# Nanobody substitutions against a plant acylphosphatase

The target is acylphosphatase from a flowering plant (Magnoliopsida).

Target sequence: MFPSTSAAAPRLALTPRSVAAARRAMASGTTTPPPPSPPNPKAVRVVVKGRVQGVFFRDWTVETARALGLAGWVRNRRDGTVEALLSGEPSKVDEMVSRRLPVGPPAAAVTAVLPSPADPVDPAEGFSRKPTA

Starting nanobody, numbered sequentially rather than by an antibody scheme: EVQLVESGGGLVQPGGSLTLSCAASGFTSDYYFNAWYRQAPGKKRELVAGRLSRGSTYYMDSVKGRFTISRDNAKNSVYLQMNSLRAEDTAVYYCARQDIPGSPSIPLKYSWGQGTLVTVSS

Computed backbone of the complex, before any changes:
């Protein structure tokens, strides 16, 4: 007998600290600026709807974002949704939103992924869970 | 592409123990999700336990403290140690693996085993 859960479920770099450090170094006359940030980073805030709480969605999101090299965070919302900030290379952010989040972990049933633009975060901060809001 | 083979099911008395094994073969990524599901006759399949490749684990409430999911990386195998078994634990147990690739061009892949029967009965 095969599981009934569908794998194709229903079926979308620089932190402020890194930028500030570079600007401060140049303003002080330092000739050795910090390493350059990746060009044109992308960030989105997403709201994920469906059966997405109590199914390990946050920890799965952390693993998936780390596999893609993204920075940001994920948290449960009290309205039953999962919210995330995804920041990094545009192709990796797009992959996370369009192909990974709609699938989720095997126990999840995602019905919508709703992105909106956001400001990039410092890649050095990595990807983590935040408290429920 | 990834194949999963469960073993270790059988008949056991209440209060007894069993270890389920899930051996994986085929191409796999460095990031993945392993899980054990179970389905009792006439009931919906439910998530029993899960383990992410970086070691985070989680369990359904009724099995916490009794079941432990673990992994042997050298054998590419995942285990479910089931202790203090109860009649309500009777089910077909399935392992599942979701490979989580780092490359955008490689799609997520689900793999499921065919199941191993666990019967807890006097």
């Amino acid at each position: 007998m095969f599981p009934s859960t569908s794998a194709a479920a229903p079926r979308l770099a620089l932190t402020p600290r890194s930028v500030a450090a570079a600007r401060r170094a140049m303003a002080s006359g330092t000739t050795t600026p910090p390493p350059p940030s990746p060009p044109n980073p992308k960030a989105v805030r997403v709201v994920v709807k469906g059966r997405v709480q109590g199914v390990f969605f946050r920890d799965w999101t952390v693993e998936t974002a780390r596999a893609l090299g993204l920075a940001g965070w994920v948290r449960n919302r009290r309205d039953g949704t999962v919210e995330a900030l995804l920041s990094g290379e545009p192709s990796k952010v797009d992959e996370m939103v369009s192909r990974r989040l709609p699938v989720g972990p095997p126990a999840a049933a995602v019905t919508a992924v709703l992105p909106s633009p956001a400001d990039p975060v410092d890649p050095a901060e990595g990807f983590s869970r935040k408290p429920t809001a | 592409e990834v194949q999963l083979v469960e073993s270790g099911g059988g008949l056991v008395q209440p209060g007894g123990s069993l270890t389920l094994s899930c051996a994986a073969s085929g191409f796999t990524s460095d990031y993945y999700f392993n899980a054990w599901y179970r389905q009792a006759p006439g009931k919906k399949r439910e998530l029993v336990a899960g383990r992410l490749s970086r070691g985070s684990t989680y369990y359904m409430d009724s099995v916490k403290g009794r079941f432990t999911i673990s992994r042997d990386n050298a054998k590419n195998s995942v285990y479910l140690q089931m202790n203090s078994l109860r009649a309500e634990d009777t089910a077909v147990y399935y392992c599942a693996r979701q490979d989580i690739p780092g490359s955008p061009s490689i799609p997520l892949k689900y793999s499921w085993g065919q199941g191993t029967l666990v019967t807890v009965s006097s």

All structures and binding effects described here are computed predictions, not measurements.

## S53Y and Y110F

The binder's Ser53 hydrogen-bonds to target Glu63, while its Tyr110 rests on target Val103 and Pro106 and bonds to the Gly104 backbone. What do S53Y and Y110F do together?

The predicted effect is negative, and the candidate cannot be placed reliably. Phenylalanine lacks tyrosine's hydroxyl, and Tyr53 may be too long to replace serine's bond. The starting sequence remains the working design.

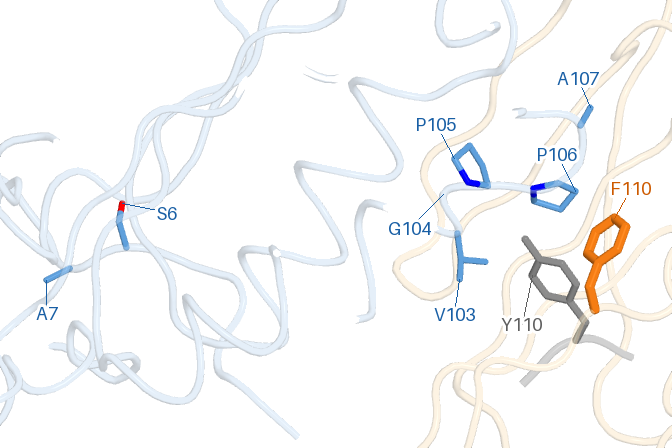
Y110F near target Val103, Gly104 and Pro106, with the old side chain gray, the new one orange and the target blue. Dashes in these pictures mark polar contacts in a single prediction; the description keeps to bonds found in a majority of the models.

## S53Y and S103F

Binder Ser53 bonds to target Glu63, and the backbone of binder Ser103 to target Arg100. How does the design fare with both serines made aromatic?

The pair has a negative predicted effect and is dropped. No dependable complex emerges. Both candidates containing Tyr53 lose ground, which casts suspicion on it without isolating it.

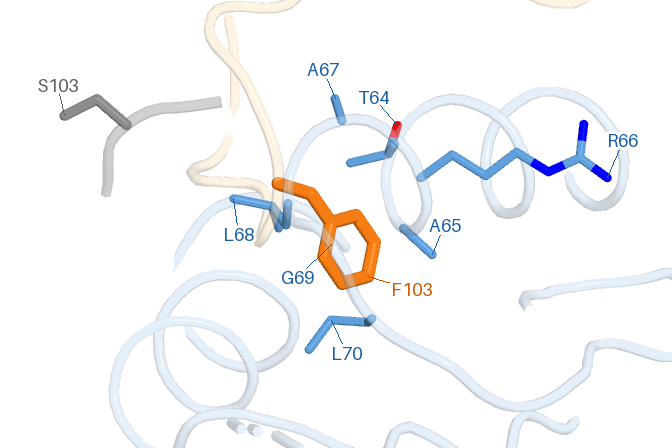
S103F overlaid on the earlier pose, near target Thr64, Ala67 and Leu68.

## F33Y and G102A

Binder Phe33 lies against target Pro106, and binder Gly102 makes a backbone hydrogen bond to target Lys92. What follows from adding a hydroxyl and a methyl, respectively?

The predicted effect is neutral, so the working design stands. Tyr33 reaches target Phe56 and Pro105 as well as Pro106, while Ala102 loses the bond and only grazes the target. Gains and losses may cancel.

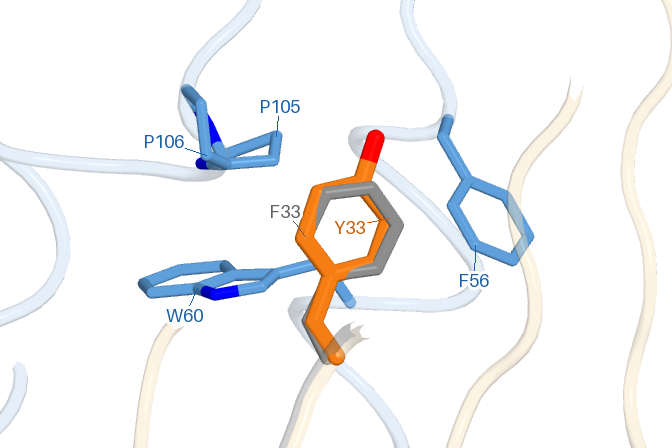
F33Y among target Phe56, Trp60, Pro105 and Pro106.

## F33I and Q98I

Binder Phe33 contacts target Pro106, and binder Gln98 hydrogen-bonds to target Trp60 and the Gly104 backbone. What if both become isoleucine?

The effect is predicted to be negative, with the binding geometry unresolved, and neither is kept. Isoleucine's side chain cannot make glutamine's hydrogen bonds, a plausible cost, though Ile33 may contribute.

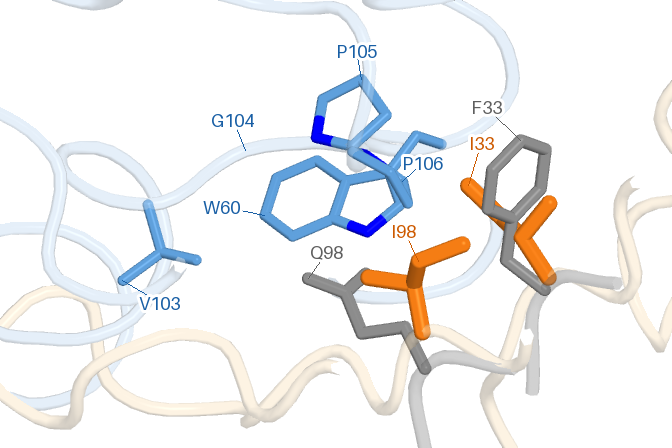
Q98I and F33I overlaid on the earlier pose, near target Trp60, Gly104 and Pro106.

## I100F and Y110F

In the binder's CDR3 loop, Ile100 touches target Thr64 and Tyr110 bonds to the backbone of target Gly104. How does phenylalanine fare at both positions?

This candidate is set aside with a negative predicted effect. Its placement is uncertain, so crowding at the target helix and loss of the hydroxyl are only possible explanations.

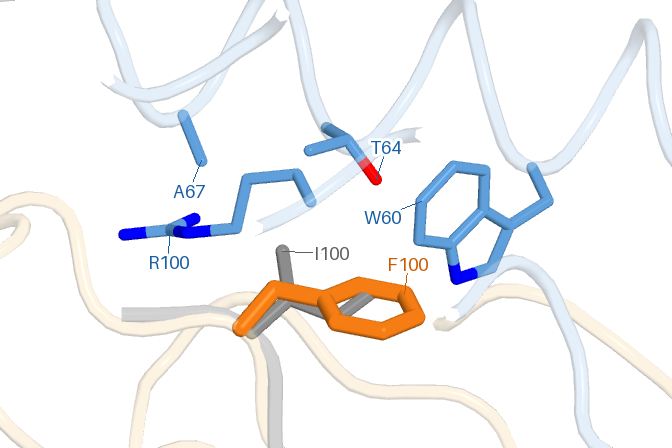
I100F overlaid on the earlier pose, near target Trp60, Thr64 and Ala67.

## S103D and P104Y

Binder Ser103 bonds through its backbone to target Arg100, and binder Pro104 sits against target Lys92 and Glu95. What comes of S103D with P104Y?

The predicted effect is negative, and the pair is discarded. There is no trustworthy structure to inspect, but removing proline may loosen the loop, and target Glu95 might repel the aspartate.

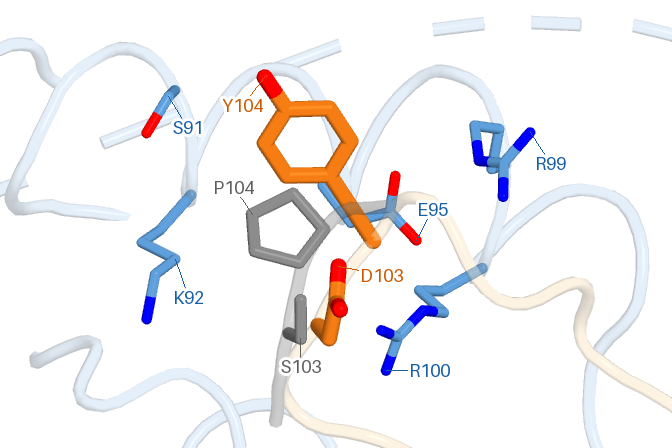
P104Y and S103D overlaid on the earlier pose, near target Lys92, Glu95 and Arg100.

## G102A and S105G

Binder Gly102 bonds to target Lys92, whereas binder Ser105 has no consistent partner. What happens when one position gives up glycine and the other acquires it?

The predicted effect is strongly positive, and this becomes the working design. The Gly105 backbone hydrogen-bonds to target Glu95, Ala102 brushes target Ala67, Leu68 and Lys92, and binder Leu108 gains target Trp60. Glycine may allow a backbone turn that serine disfavors, although neither substitution is tested alone.

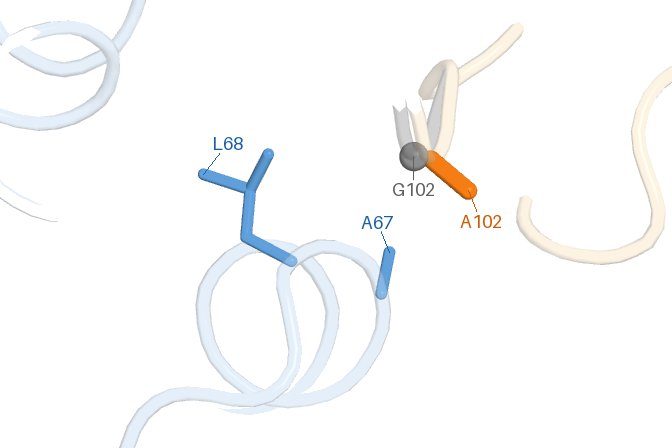
G102A beside target Ala67 and Leu68.

## P107G and Y110L

Binder Pro107 makes no lasting contact, while binder Tyr110 covers target Val103, Pro105 and Pro106 and bonds to Gly104. What do P107G and Y110L change?

Their predicted effect is neutral, and they are not adopted. Gly107 still has no regular partner, and Leu110 touches only target Pro106. Binder Arg54 gains a backbone bond to target Glu63. Tyrosine's hydrogen bond appears dispensable here.

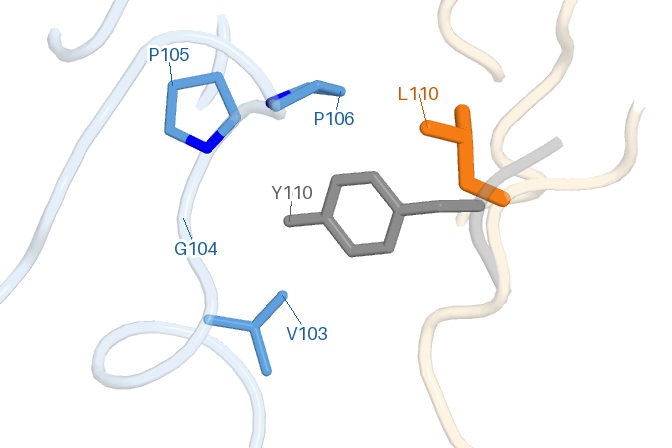
Y110L beside target Val103, Gly104, Pro105 and Pro106.

## Y58H and Y110L

Binder Tyr58 leans on target Phe56, and binder Tyr110 on the target stretch from Val103 to Pro106. How does Y110L fare when paired with Y58H?

Here the predicted effect is positive, and both enter the working design. His58 keeps target Phe56, Leu110 keeps target Pro106, and binder Arg54 gains its backbone bond to target Glu63, though binder Tyr37 loses target Ala107. Comparison with the previous candidate points tentatively to His58, but the contacts do not explain the gain.

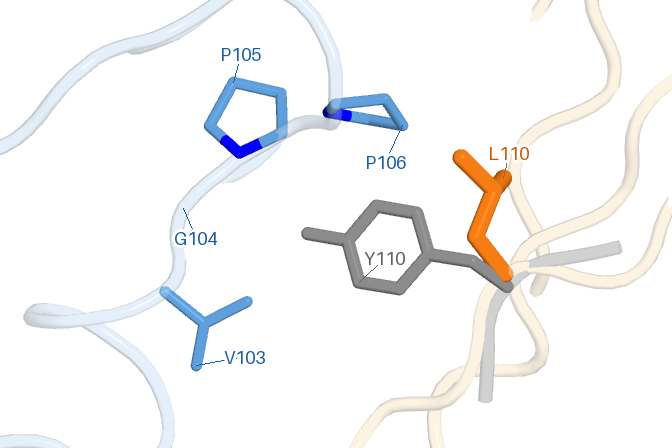
Y110L against the target segment from Val103 to Pro106.

## F33L and G50A

Binder Phe33 now contacts target Phe56 and Pro106, while binder Gly50 scarcely reaches that same Phe56. What results from shrinking the first and enlarging the second?

A positive predicted effect carries both into the working design. Leu33 retains both partners, and binder Ala50, Leu52 and Ser56 close around target Phe56, although Ser56 loses a hydrogen bond to target Asp59. The smaller leucine and added methyl may together fit the target's ring more snugly.

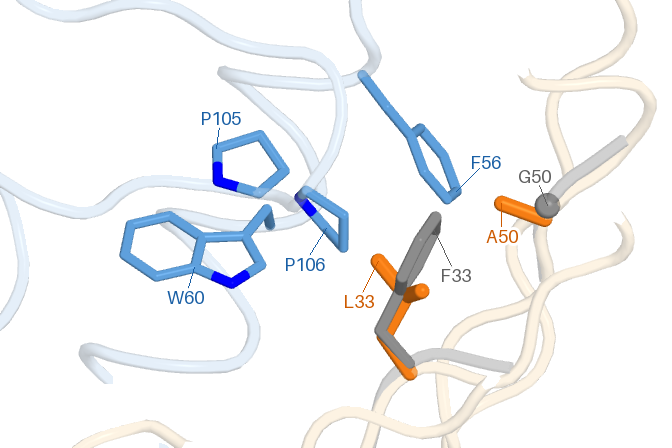
F33L and G50A near target Phe56, Trp60 and Pro106.

## S53T and H58D

Binder Ser53 bonds to target Glu63 through both side chain and backbone, and binder His58 touches target Phe56. What is expected of S53T with H58D?

The predicted effect is strongly negative, so neither stays. Thr53 keeps the side-chain bond, but binder positions 53 and 54 lose their backbone bonds to Glu63. Asp58 still meets Phe56. Threonine's branch may distort the loop, and a carboxylate probably suits an aromatic neighbor poorly.

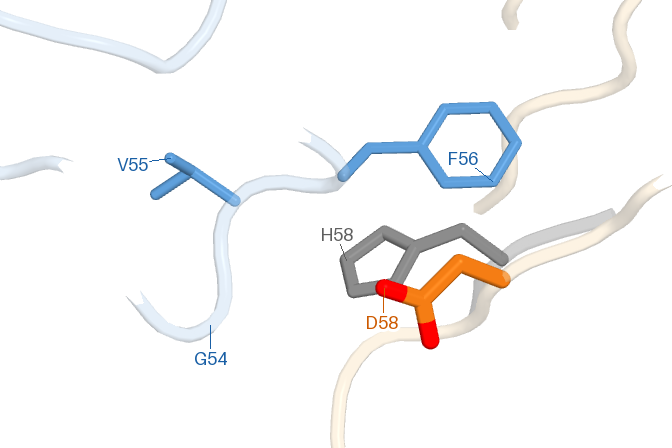
H58D beside target Gly54, Val55 and Phe56.

## H58Y and G105S

Binder His58 contacts target Phe56, and the backbone of binder Gly105 bonds to target Glu95. What if both return to their starting identities?

The reversal has a negative predicted effect and is not kept. Tyr58 still touches Phe56, but Ser105 loses the Glu95 bond. This fits a role for glycine's flexibility without separating the two substitutions.

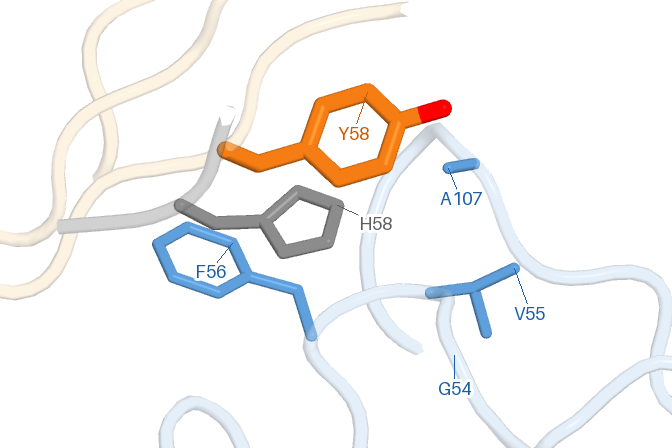
H58Y near target Val55, Phe56 and Ala107.

## L33Q and P104L

Binder Leu33 meets target Phe56 and Pro106, and binder Pro104 meets target Lys92 and Glu95. How do L33Q and P104L compare?

The effect is predicted to be strongly negative, leaving the working design unchanged. No convincing arrangement is found. Glutamine may bury a polar amide among nonpolar groups, while leucine removes proline's backbone constraint.

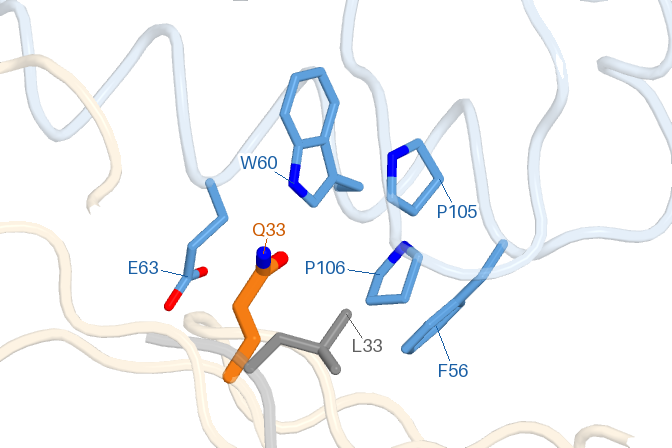
L33Q overlaid on the earlier pose, near target Phe56, Trp60 and Pro106.

## S56H and G105Q

Binder Ser56 lies against target Phe56 and Asp59, and binder Gly105 bonds to target Glu95. What do the larger histidine and glutamine bring?

They bring a negative predicted effect and are dropped. His56 keeps the same partners and Gln105 keeps the backbone bond, so the contacts leave the result unexplained. That bond evidently does not require glycine, though glycine might form it with less strain.

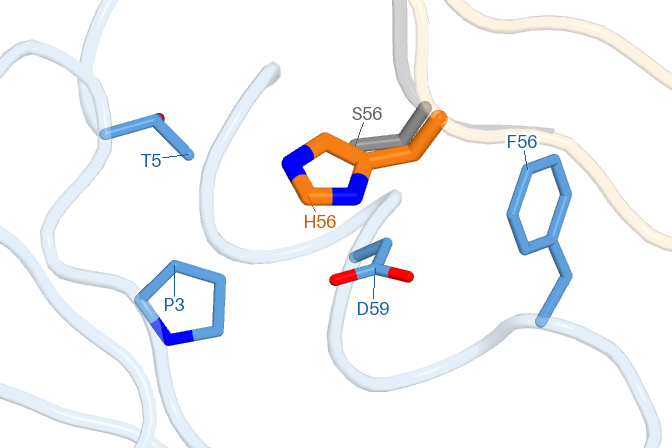
S56H near target Phe56 and Asp59.

## Y31W and S56F

Binder Tyr31 rests on target Glu63, Arg66 and Ala67, and binder Ser56 on target Phe56 and Asp59. What happens with more aromatic bulk at both sites?

The predicted effect is strongly negative, and the candidate is rejected. Its position on the target is unclear. Either ring could crowd the target helix, and both candidates that enlarge Ser56 fall behind.

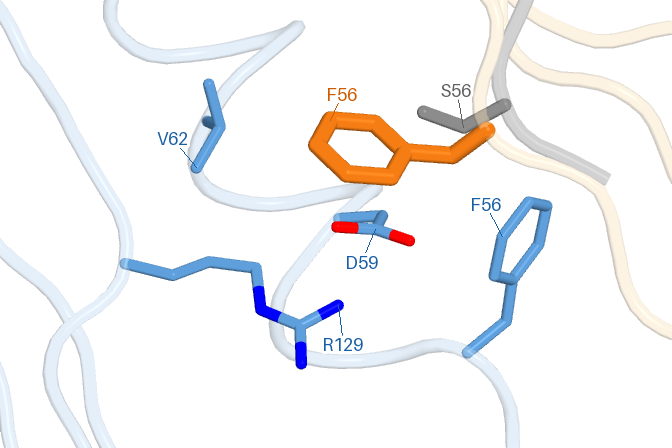
S56F overlaid on the earlier pose, near target Phe56, Asp59 and Val62.

## R54G and L108D

Binder Arg54 contacts target Glu63 but lies near the similarly charged Arg66. Binder Leu108 nestles against target Trp60, Arg100 and Val103. Where do R54G and L108D lead?

They lead to a strongly negative predicted effect, without a reliable complex, and are discarded. Any relief of repulsion may be outweighed by putting charge into a largely hydrophobic contact, or by loosening CDR2 with glycine.

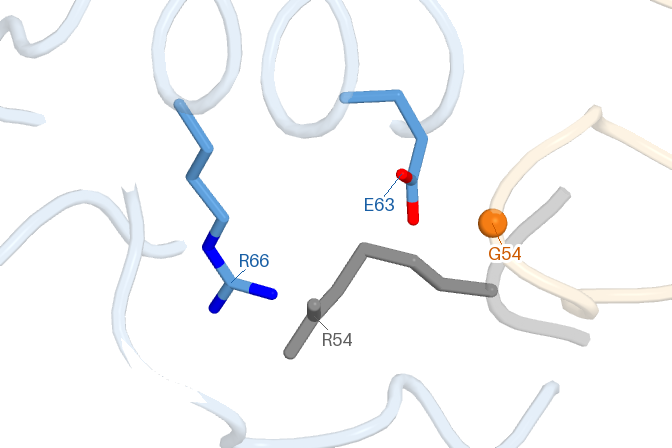
R54G beside target Glu63 and Arg66.

## H58L and I106D

Binder His58 touches target Phe56, while binder Ile106 only skims target Glu95 and Arg100. What is the effect of H58L with I106D?

It is predicted to be strongly negative, and the working design stands. The binding mode is undetermined. Asp106 might repel Glu95, or leucine might match Phe56 less well than a flat ring does.

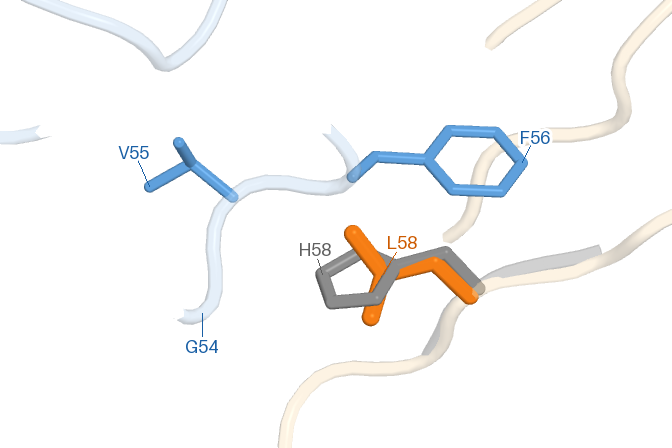
H58L overlaid on the earlier pose, near target Gly54, Val55 and Phe56.

## L52F and H58L

Binder Leu52 fits among target Phe56, Asp59, Trp60 and Glu63, and binder His58 also touches Phe56. How does L52F fare alongside H58L?

The predicted effect is strongly negative, and neither is retained. Leu58 contacts target Phe56 and Asp59, but Phe52 loses Phe56, and binder Tyr31 and Ser53 lose their hold on target Glu63. The larger ring may push CDR2 out of position, though Leu58 could share the blame.

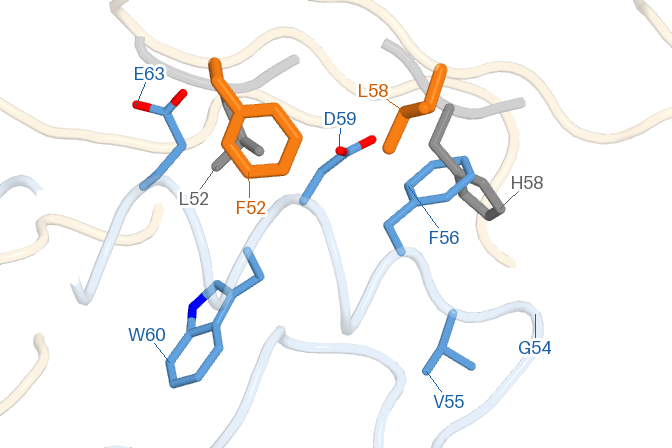
L52F and H58L near target Phe56, Asp59, Trp60 and Glu63.

## The resulting design and what the target favors

The best design overall carries F33L, G50A, Y58H, G102A, S105G and Y110L. Relative to the start, their predicted effect is strongly positive, and the interface is modelled with confidence.

Final sequence: EVQLVESGGGLVQPGGSLTLSCAASGFTSDYYLNAWYRQAPGKKRELVAARLSRGSTHYMDSVKGRFTISRDNAKNSVYLQMNSLRAEDTAVYYCARQDIPASPGIPLKLSWGQGTLVTVSS

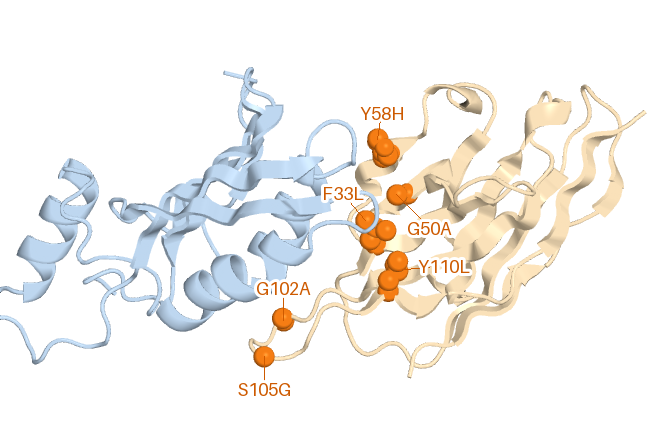
The final complex, with the target pale blue, the binder pale orange and the substituted side chains as orange spheres.

Because substitutions come in pairs, preferences at single positions are inferences. Around target Phe56 and Pro106, the predictions favor compact nonpolar binder residues (Leu33, Ala50, Leu52 and Leu110), together with His58 and a small Ser56. At target Glu63, they favor hydrogen bonds from binder Ser53 and the Arg54 backbone, with Tyr31 packed alongside.

In CDR3, the favored design keeps polar Gln98 for target Trp60 and Gly104, Ile100 for target Thr64, and hydrophobic Leu108 for target Trp60 and Val103. Binder residues 101 to 105 offer backbone hydrogen bonds to target Lys92, Glu95 and Arg100, with Pro104 and Gly105 probably setting the loop's shape.

The predictions disfavor candidates that add bulk at binder positions 52, 53 or 56, replace Pro104 or Gly105, put glutamine at 33, or introduce aspartate at 58, 103, 106 or 108.